Engineer: What is the target, and where does the binder sit?

Analyst: The target is the general stress protein CsbD from Sphingobacteriaceae, or possibly one domain of it. The binder, a nanobody, covers a helical surface and a loop near the target's N-terminus. All structures and binding changes here are computed predictions, not measurements.

Engineer: These are the sequences, numbered sequentially rather than by an antibody scheme.

Target: MINFKIQSQDWPVLKLKLQRKYNHLTDEDLKFNEGQEEELLQRLAKRLHRKVDYVLFTLSKEMADLSSNRL

Starting nanobody: QVQLQESGGGLVQAGGSLRLSCTTSGRSYSIIFMSWFRQAPGEEREFVGAISGSGDGTYYADSVKGRFTISRDNAKNTFYLQMNSLKTEDTAVYYCAAMIIDIDSGGYLKIYWGQGTQVTVSS

The predicted pose of the binder on its target:
Amino acid sequence: MINFKIQSQDWPVLKLKLQRKYNHLTDEDLKFNEGQEEELLQRLAKRLHRKVDYVLFTLSKEMADLSSNRL
Amino acid sequence: QVQLQESGGGLVQAGGSLRLSCTTSGRSYSIIFMSWFRQAPGEEREFVGAISGSGDGTYYADSVKGRFTISRDNAKNTFYLQMNSLKTEDTAVYYCAAMIIDIDSGGYLKIYWGQGTQVTVSS
């Protein structure tokens, strides 16, 4: 399993970016608290009909955008 | 720290081919994705493609599918972007990026960027 963490302060912006990209995702699909990263990956993979690797990649890319905008 | 060095950029005629290399060094071996991005003047940085650390997954932007291929050579710590059937709109600075989990930070994702290599496609 991939062990990674998403900070609670980052999640609201990531959620918005995901909803903009996949406008069919509901608030329930996007529920997240720190420590639930694996559950989030599996749920999104199911909802998007994609492998977990794709979802991890998508989250990683959106987190990279956040990092590039924070100096 | 992870350091990235791109190479292989240059001038090529439309329809031609070019291979970019990205060599990684440093203490981390838990790279989850190696990615290529590009940025043309006056435009935002655009995703090109990525390969998983295991090599099982590759991902491409629609604009490059069928023309570009990402591969890896673990023995050389090197990732490649093979660009075929190049078009003038492929002209950009190409960056590699390593997406890693930093064990020293308690498992947060970190992204390391290379300095970029210029690719110019002439008609």
């Amino acid at each position: 399993m991939i062990n990674f963490k998403i900070q609670s302060q980052d999640w609201p912006v990531l959620k918005l970016k995901l909803q903009r990209k996949y406008n069919h995702l509901t608030d329930e699909d996007l529920k997240f608290n720190e420590g639930q990263e694996e559950e989030l990956l599996q749920r999104l993979a199911k909802r998007l009909h994609r492998k977990v690797d794709y979802v991890l990649f998508t989250l990683s890319k959106e987190m990279a955008d956040l990092s590039s905008n924070r100096l | 720290q992870v350091q990235l060095q791109e190479s292989g950029g240059g001038l090529v005629q439309a329809g031609g081919s070019l291979r970019l290399s990205c060599t990684t060094s440093g203490r981390s071996y838990s790279i989850i994705f190696m990615s290529w991005f590009r940025q043309a003047p006056g435009e935002e940085r655009e995703f090109v493609g990525a390969i998983s650390g295991s090599g099982d997954g590759t991902y491409y932007a629609d604009s490059v599918k069928g023309r570009f291929t990402i591969s890896r050579d673990n023995a050389k710590n090197t990732f490649y972007l093979q660009m075929n059937s190049l078009k003038t709109e492929d002209t950009a600075v190409y960056y590699c990026a390593a997406m890693i989990i930093d064990i020293d930070s308690g498992g947060y994702l970190k992204i390391y960027w290379g300095q970029g290599t210029q690719v110019t496609v002439s008609s």

Take Tyr59Met in the binder's CDR2, where the tyrosine rests against target Tyr54 and Phe57. Is it likely to harm binding?

Analyst: Yes, it is likely harmful, so the start remains the working design. The variant has no reliable pose, but a flexible methionine is plausibly a poor substitute for a flat ring beside two aromatics.

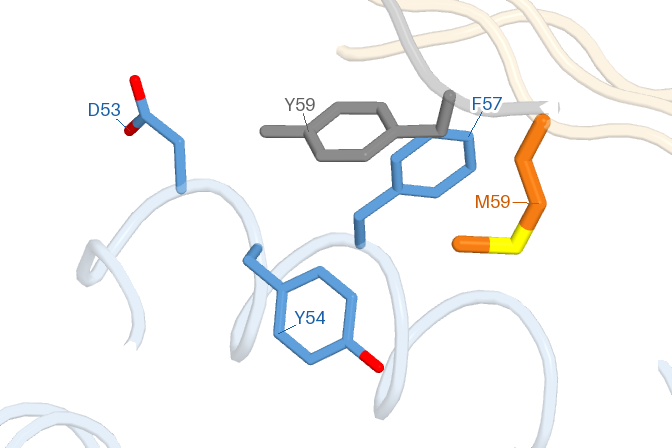
Tyr59Met is shown with the old side chain gray, the new one orange, and target Asp53, Tyr54 and Phe57 blue. Here and below, any dashes link polar atoms that lie close in one sampled model; the discussion ignores those that don't recur across predictions.

Engineer: Binder Gly57 in CDR2 has no steady contact, while Gly107 in CDR3 shares a backbone hydrogen bond with target Lys5. Do Gly57Ser and Gly107Asn together strengthen or weaken the complex?

Analyst: They are predicted to strengthen it, and both carry forward. Ser57 hydrogen-bonds to target Asp53, and Asn107 keeps the backbone bond. Binder Phe37, Tyr108 and Leu109 gain contact with target Ala64, Glu34 and Phe4 respectively, though Leu109 leaves target Ser60. Neither mutation can be credited alone.

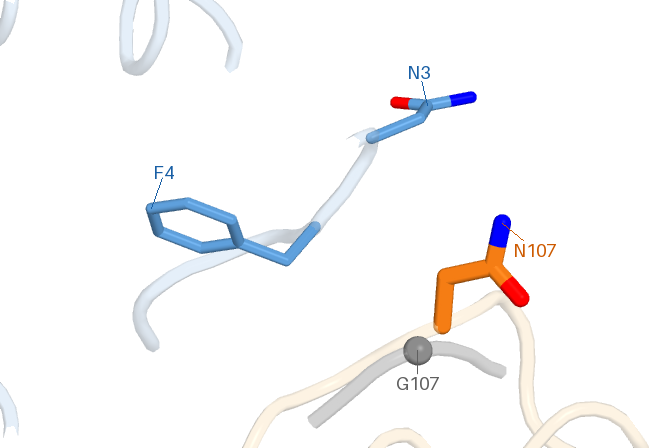
Gly107Asn is shown beside target Asn3 and Phe4.

Engineer: Ser57Phe replaces the serine bonded to target Asp53. Does this variant lose or gain affinity?

Analyst: It loses predicted affinity, so serine stays. The ring touches Asp53 without a hydrogen bond, and the contact shifts at binder Phe37, Tyr108 and Leu109 reverse. A small hydroxyl probably suits the carboxylate better than a hydrophobic ring does.

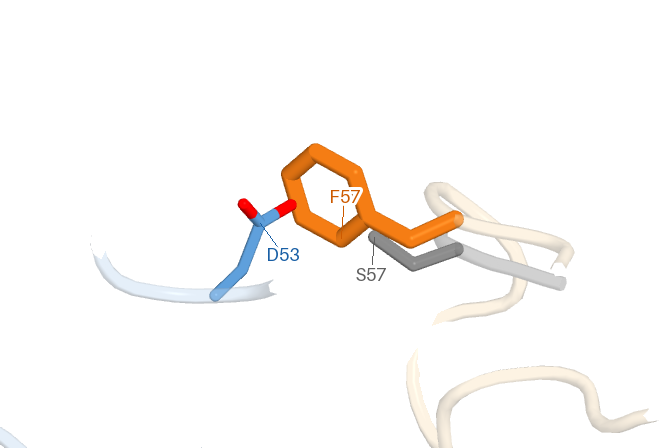
Ser57Phe is shown beside target Asp53.

Engineer: Binder Asn107 pairs with the backbone of target Lys5. Is binding increased, decreased or unchanged by Asn107Val?

Analyst: Greatly decreased in the prediction, so asparagine stays. No dependable pose emerges. Valine branches right beside the backbone, which may disfavor the loop shape that the pairing needs.

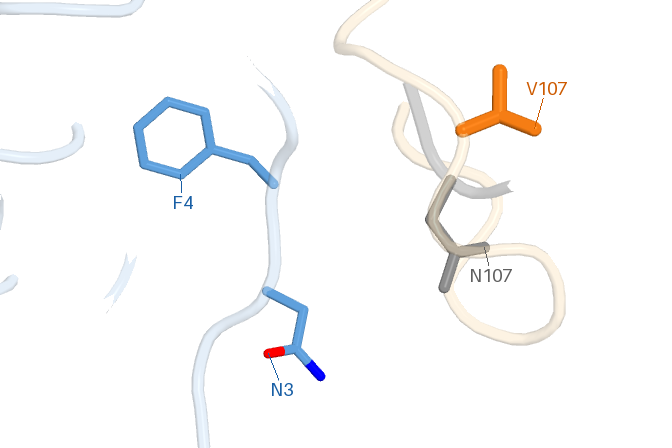
Asn107Val appears with target Asn3 and Phe4.

Engineer: Binder Tyr59 now hydrogen-bonds to target Asp53 besides touching Tyr54 and Phe57. Binder Tyr108 lies against target Lys5, Ile6, Gln7 and Glu34, hydrogen-bonding to the last. Would you expect Tyr59Ile with Tyr108Glu to loosen the hold?

Analyst: Yes, I expect it to loosen sharply, and neither is kept. The variant cannot be placed with confidence. Losing either ring could matter, as could repulsion between the new glutamate and target Glu34.

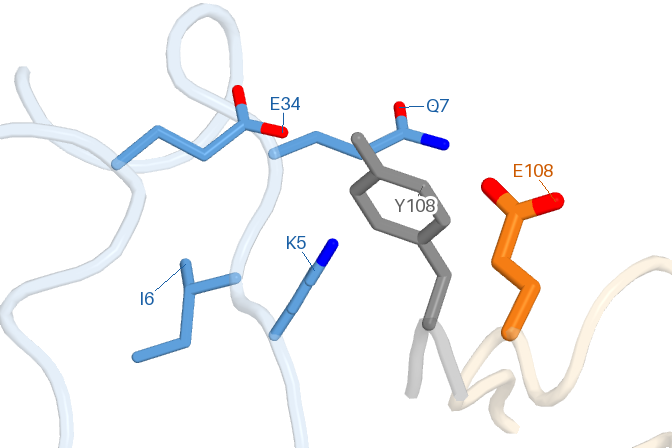
Tyr108Glu is laid onto the earlier design's pose beside target Lys5, Ile6, Gln7 and Glu34.

Engineer: In CDR3, Ile111 touches target Met63 and Ala64. Is Ile111Pro likely to be harmful?

Analyst: No, it is likely beneficial, and it joins the working design. Proline meets target Ala64 and Ser67. Binder Met99 gains contact with target Met63 and Ala64, and binder Asn107 bonds to the backbone of target Asn3, while binder Leu109 leaves Met63. Proline restricts the backbone and may steady the loop in a favorable shape.

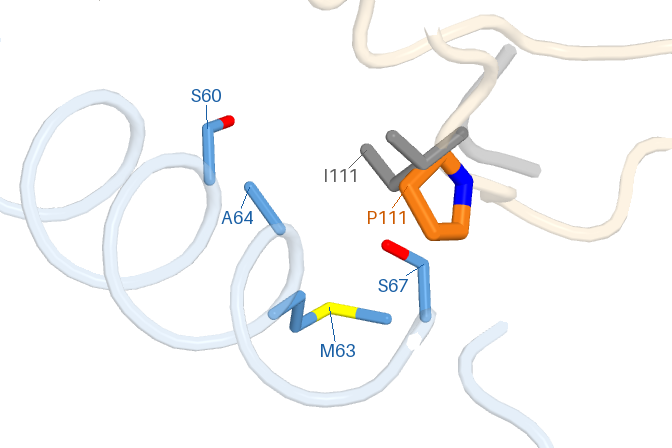
Ile111Pro appears with target Ser60, Met63, Ala64 and Ser67.

Engineer: Ile32 in CDR1 only grazes target Ser60. Does Ile32Leu strengthen or weaken the complex?

Analyst: It strengthens the modelled complex and is kept. Leucine reaches target Phe4, binder Asn107 settles against target Asn3, and binder Leu109 regains target Met63. Moving the branch one carbon outward apparently lets a side chain of the same size fit against the ring.

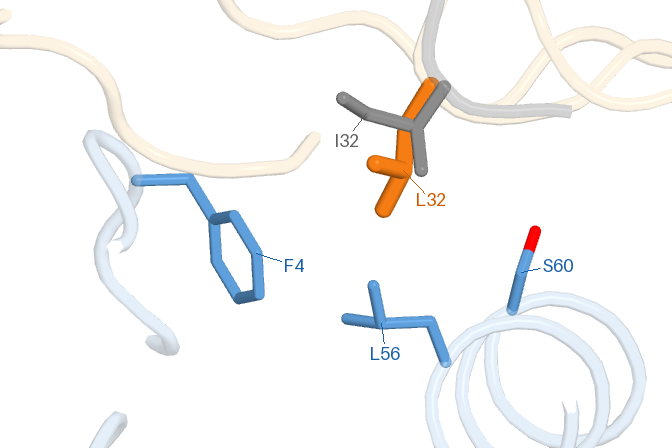
Ile32Leu is shown with target Phe4, Leu56 and Ser60.

Engineer: Met99 in CDR3 lies against target Ser60, Met63 and Ala64. Does Met99Val lose or gain affinity?

Analyst: It gains predicted affinity and carries forward. Valine touches the same residues, and binder Asn107 loses its packing against target Asn3, so the contacts don't explain the gain. A compact side chain may give up less freedom on binding.

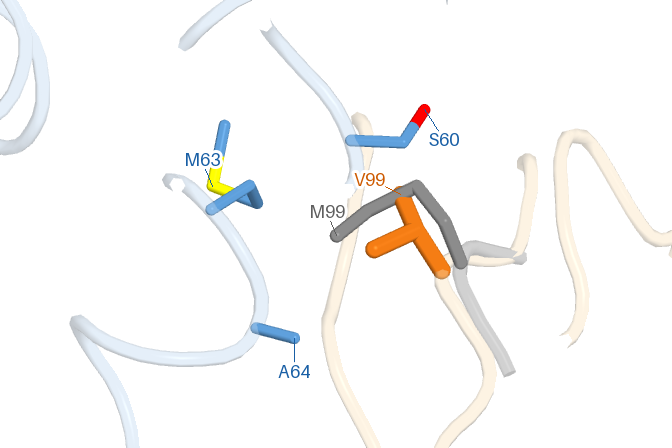
Met99Val is shown with target Ser60, Met63 and Ala64.

Engineer: Binder Leu109 touches target Phe4 and Met63 and pairs with the backbone of Lys5. How would you classify binding after Leu109His?

Analyst: Computed binding is greatly decreased, so leucine stays. There is no trustworthy pose, but a polar ring probably fits badly between those hydrophobic side chains.

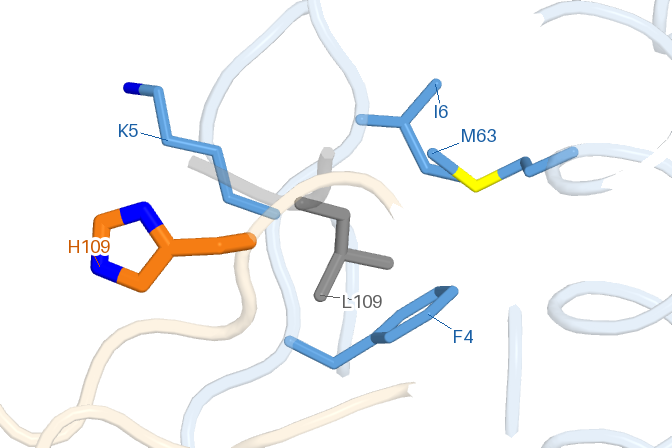
Leu109His appears with target Phe4, Lys5, Ile6 and Met63.

Engineer: Binder Tyr59 rests on target Tyr54 and Phe57, hydrogen-bonding to Asp53 and the Tyr54 backbone. Would Tyr59Ile alone loosen the hold?

Analyst: Yes, the predicted hold is far looser, with no reliable pose, and tyrosine stays. This mutation could therefore account for the earlier paired loss, leaving Tyr108Glu unresolved. Like methionine, isoleucine lacks the ring and hydroxyl that seem to suit this spot.

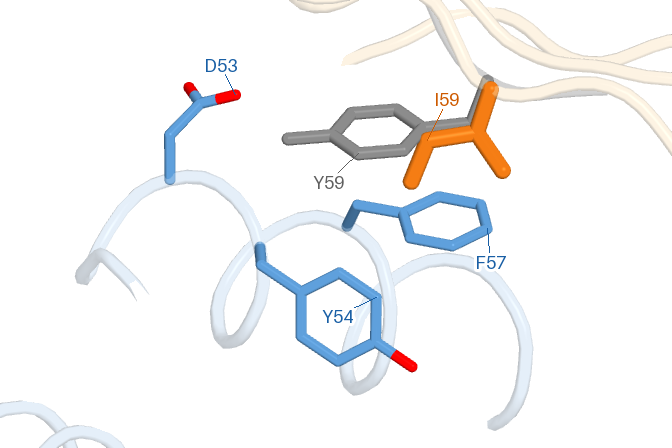
Tyr59Ile is laid onto the earlier design's pose beside target Asp53, Tyr54 and Phe57.

Engineer: Binder Val99 sits against target Ser60, Met63 and Ala64. Is Val99Ser likely to harm binding?

Analyst: Yes, it is likely harmful, so valine stays. Serine touches target Ser60 and hydrogen-bonds to its side chain and backbone, but loses Met63 and Ala64. Those bonds compete with water and probably fail to repay the lost hydrophobic packing.

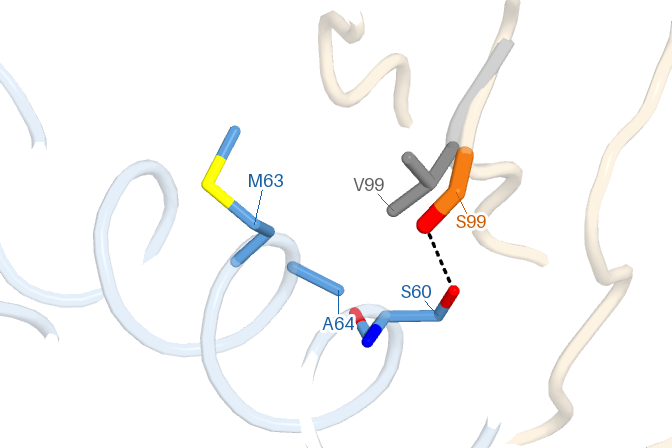
Val99Ser appears with target Ser60, Met63 and Ala64.

Engineer: Binder Asn107 hydrogen-bonds to the backbone of target Asn3, binder Leu109 touches target Phe4 and Met63, and both pair with the backbone of target Lys5. Do Asn107Asp and Leu109Ile together strengthen or weaken the complex?

Analyst: They weaken the modelled complex, and neither is kept. Both backbone bonds to target Lys5 persist and isoleucine adds target Ile6, but aspartate loses the bond to target Asn3, perhaps because its side chain cannot donate one. Either mutation could be responsible.

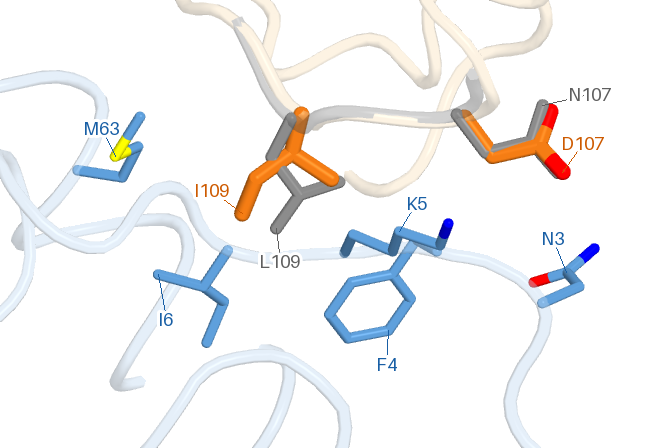
Asn107Asp and Leu109Ile appear with target Asn3, Phe4, Lys5, Ile6 and Met63.

Engineer: Returning to binder Val99, against target Ser60, Met63 and Ala64, does Val99Asp lose or gain affinity?

Analyst: It loses a great deal of predicted affinity, so valine stays. The variant's placement is uncertain, but burying a charge on a largely nonpolar patch would plausibly cost more than burying serine's hydroxyl.

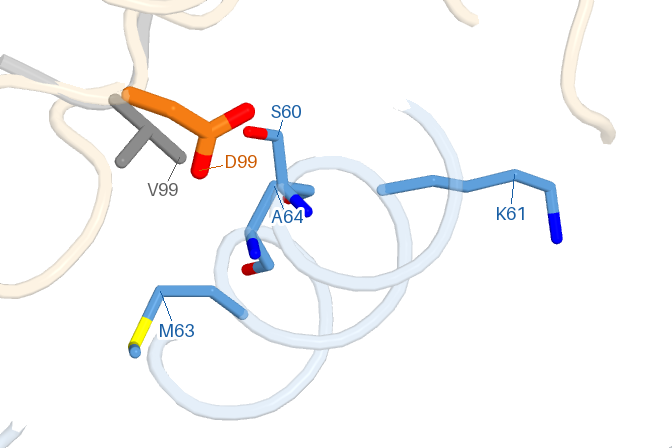
Val99Asp is laid onto the earlier design's pose beside target Ser60, Lys61, Met63 and Ala64.

Engineer: Phe33 in CDR1 contacts target Leu56, Phe57 and Ser60. Classify binding after Phe33Arg.

Analyst: Greatly decreased in the prediction, so phenylalanine stays. No convincing pose emerges. Charged arginine probably suits this hydrophobic surface poorly.

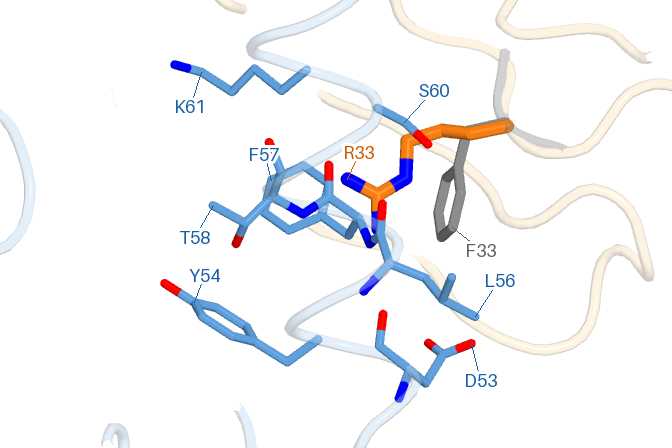
Phe33Arg is laid onto the earlier design's pose near target residues including Leu56, Phe57 and Ser60.

Engineer: Would you expect Asn107Tyr, replacing the residue bonded to target Asn3 and Lys5, to loosen the hold?

Analyst: No, the expected hold is about the same, and asparagine stays. Tyrosine keeps the Lys5 backbone bond and trades the Asn3 hydrogen bond for packing. Bulk seems tolerated, which supports branching as valine's problem here.

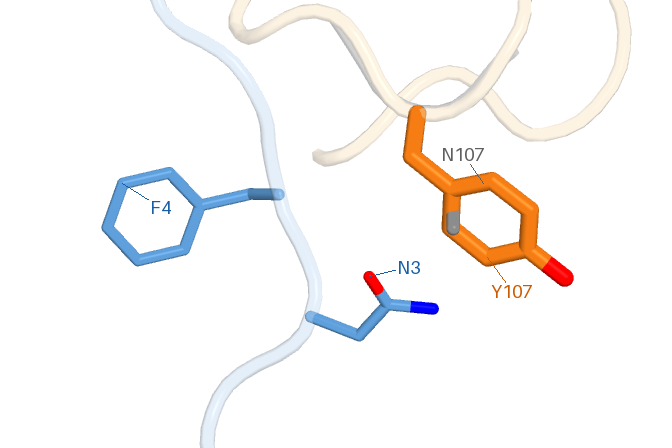
Asn107Tyr appears with target Asn3 and Phe4.

Engineer: Binder Leu32 touches target Phe4. Is Leu32Tyr likely to be harmful?

Analyst: Yes, it is likely harmful, so leucine stays. Tyrosine keeps Phe4 and adds target Leu56 and Ser60, but binder Tyr59 loses its packing against target Tyr54. The larger side chain may disturb the fit elsewhere.

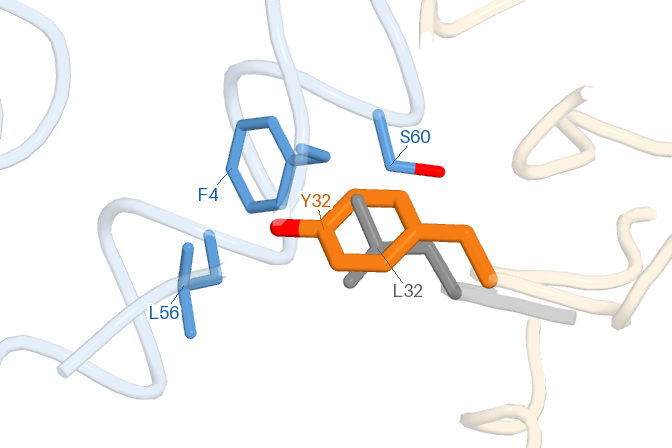
Leu32Tyr appears with target Phe4, Leu56 and Ser60.

Engineer: Which design ranks best overall?

Analyst: The one carrying Ile32Leu, Gly57Ser, Met99Val, Gly107Asn and Ile111Pro. It is predicted to bind far better than the start, with a confidently modelled interface.

Final nanobody: QVQLQESGGGLVQAGGSLRLSCTTSGRSYSILFMSWFRQAPGEEREFVGAISGSGDSTYYADSVKGRFTISRDNAKNTFYLQMNSLKTEDTAVYYCAAVIIDIDSGNYLKPYWGQGTQVTVSS

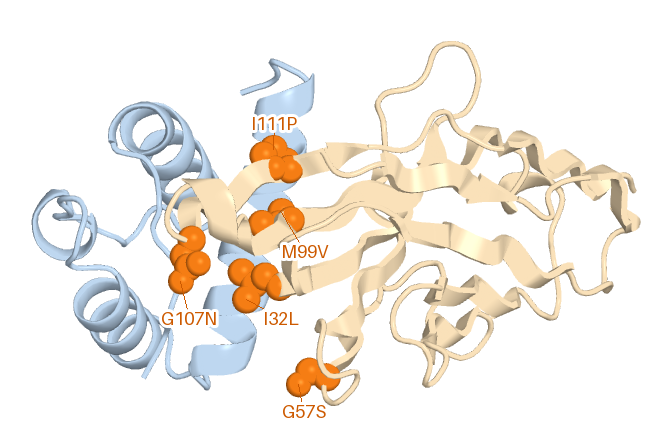
The final complex has the target pale blue, the binder pale orange, and side chains that differ from the start as orange spheres.

Engineer: What does this target want from a binder?

Analyst: Against the target's helical surface, the predictions favor aromatic binder residues Phe33 and Tyr59, a small hydrogen-bonding Ser57, a compact hydrophobic Val99 and a rigid Pro111. At the N-terminal loop, they favor binder Leu32 and Leu109 against target Phe4, with binder positions 107 and 109 pairing with the backbone of target Lys5. Asparagine or tyrosine serves at 107.

They disfavor arginine at binder position 33, polar or charged residues at 99, histidine at 109, valine at 107, large rings at 32 or 57, and giving up Tyr59. Extra contacts or hydrogen bonds need not improve predicted binding when existing packing is lost.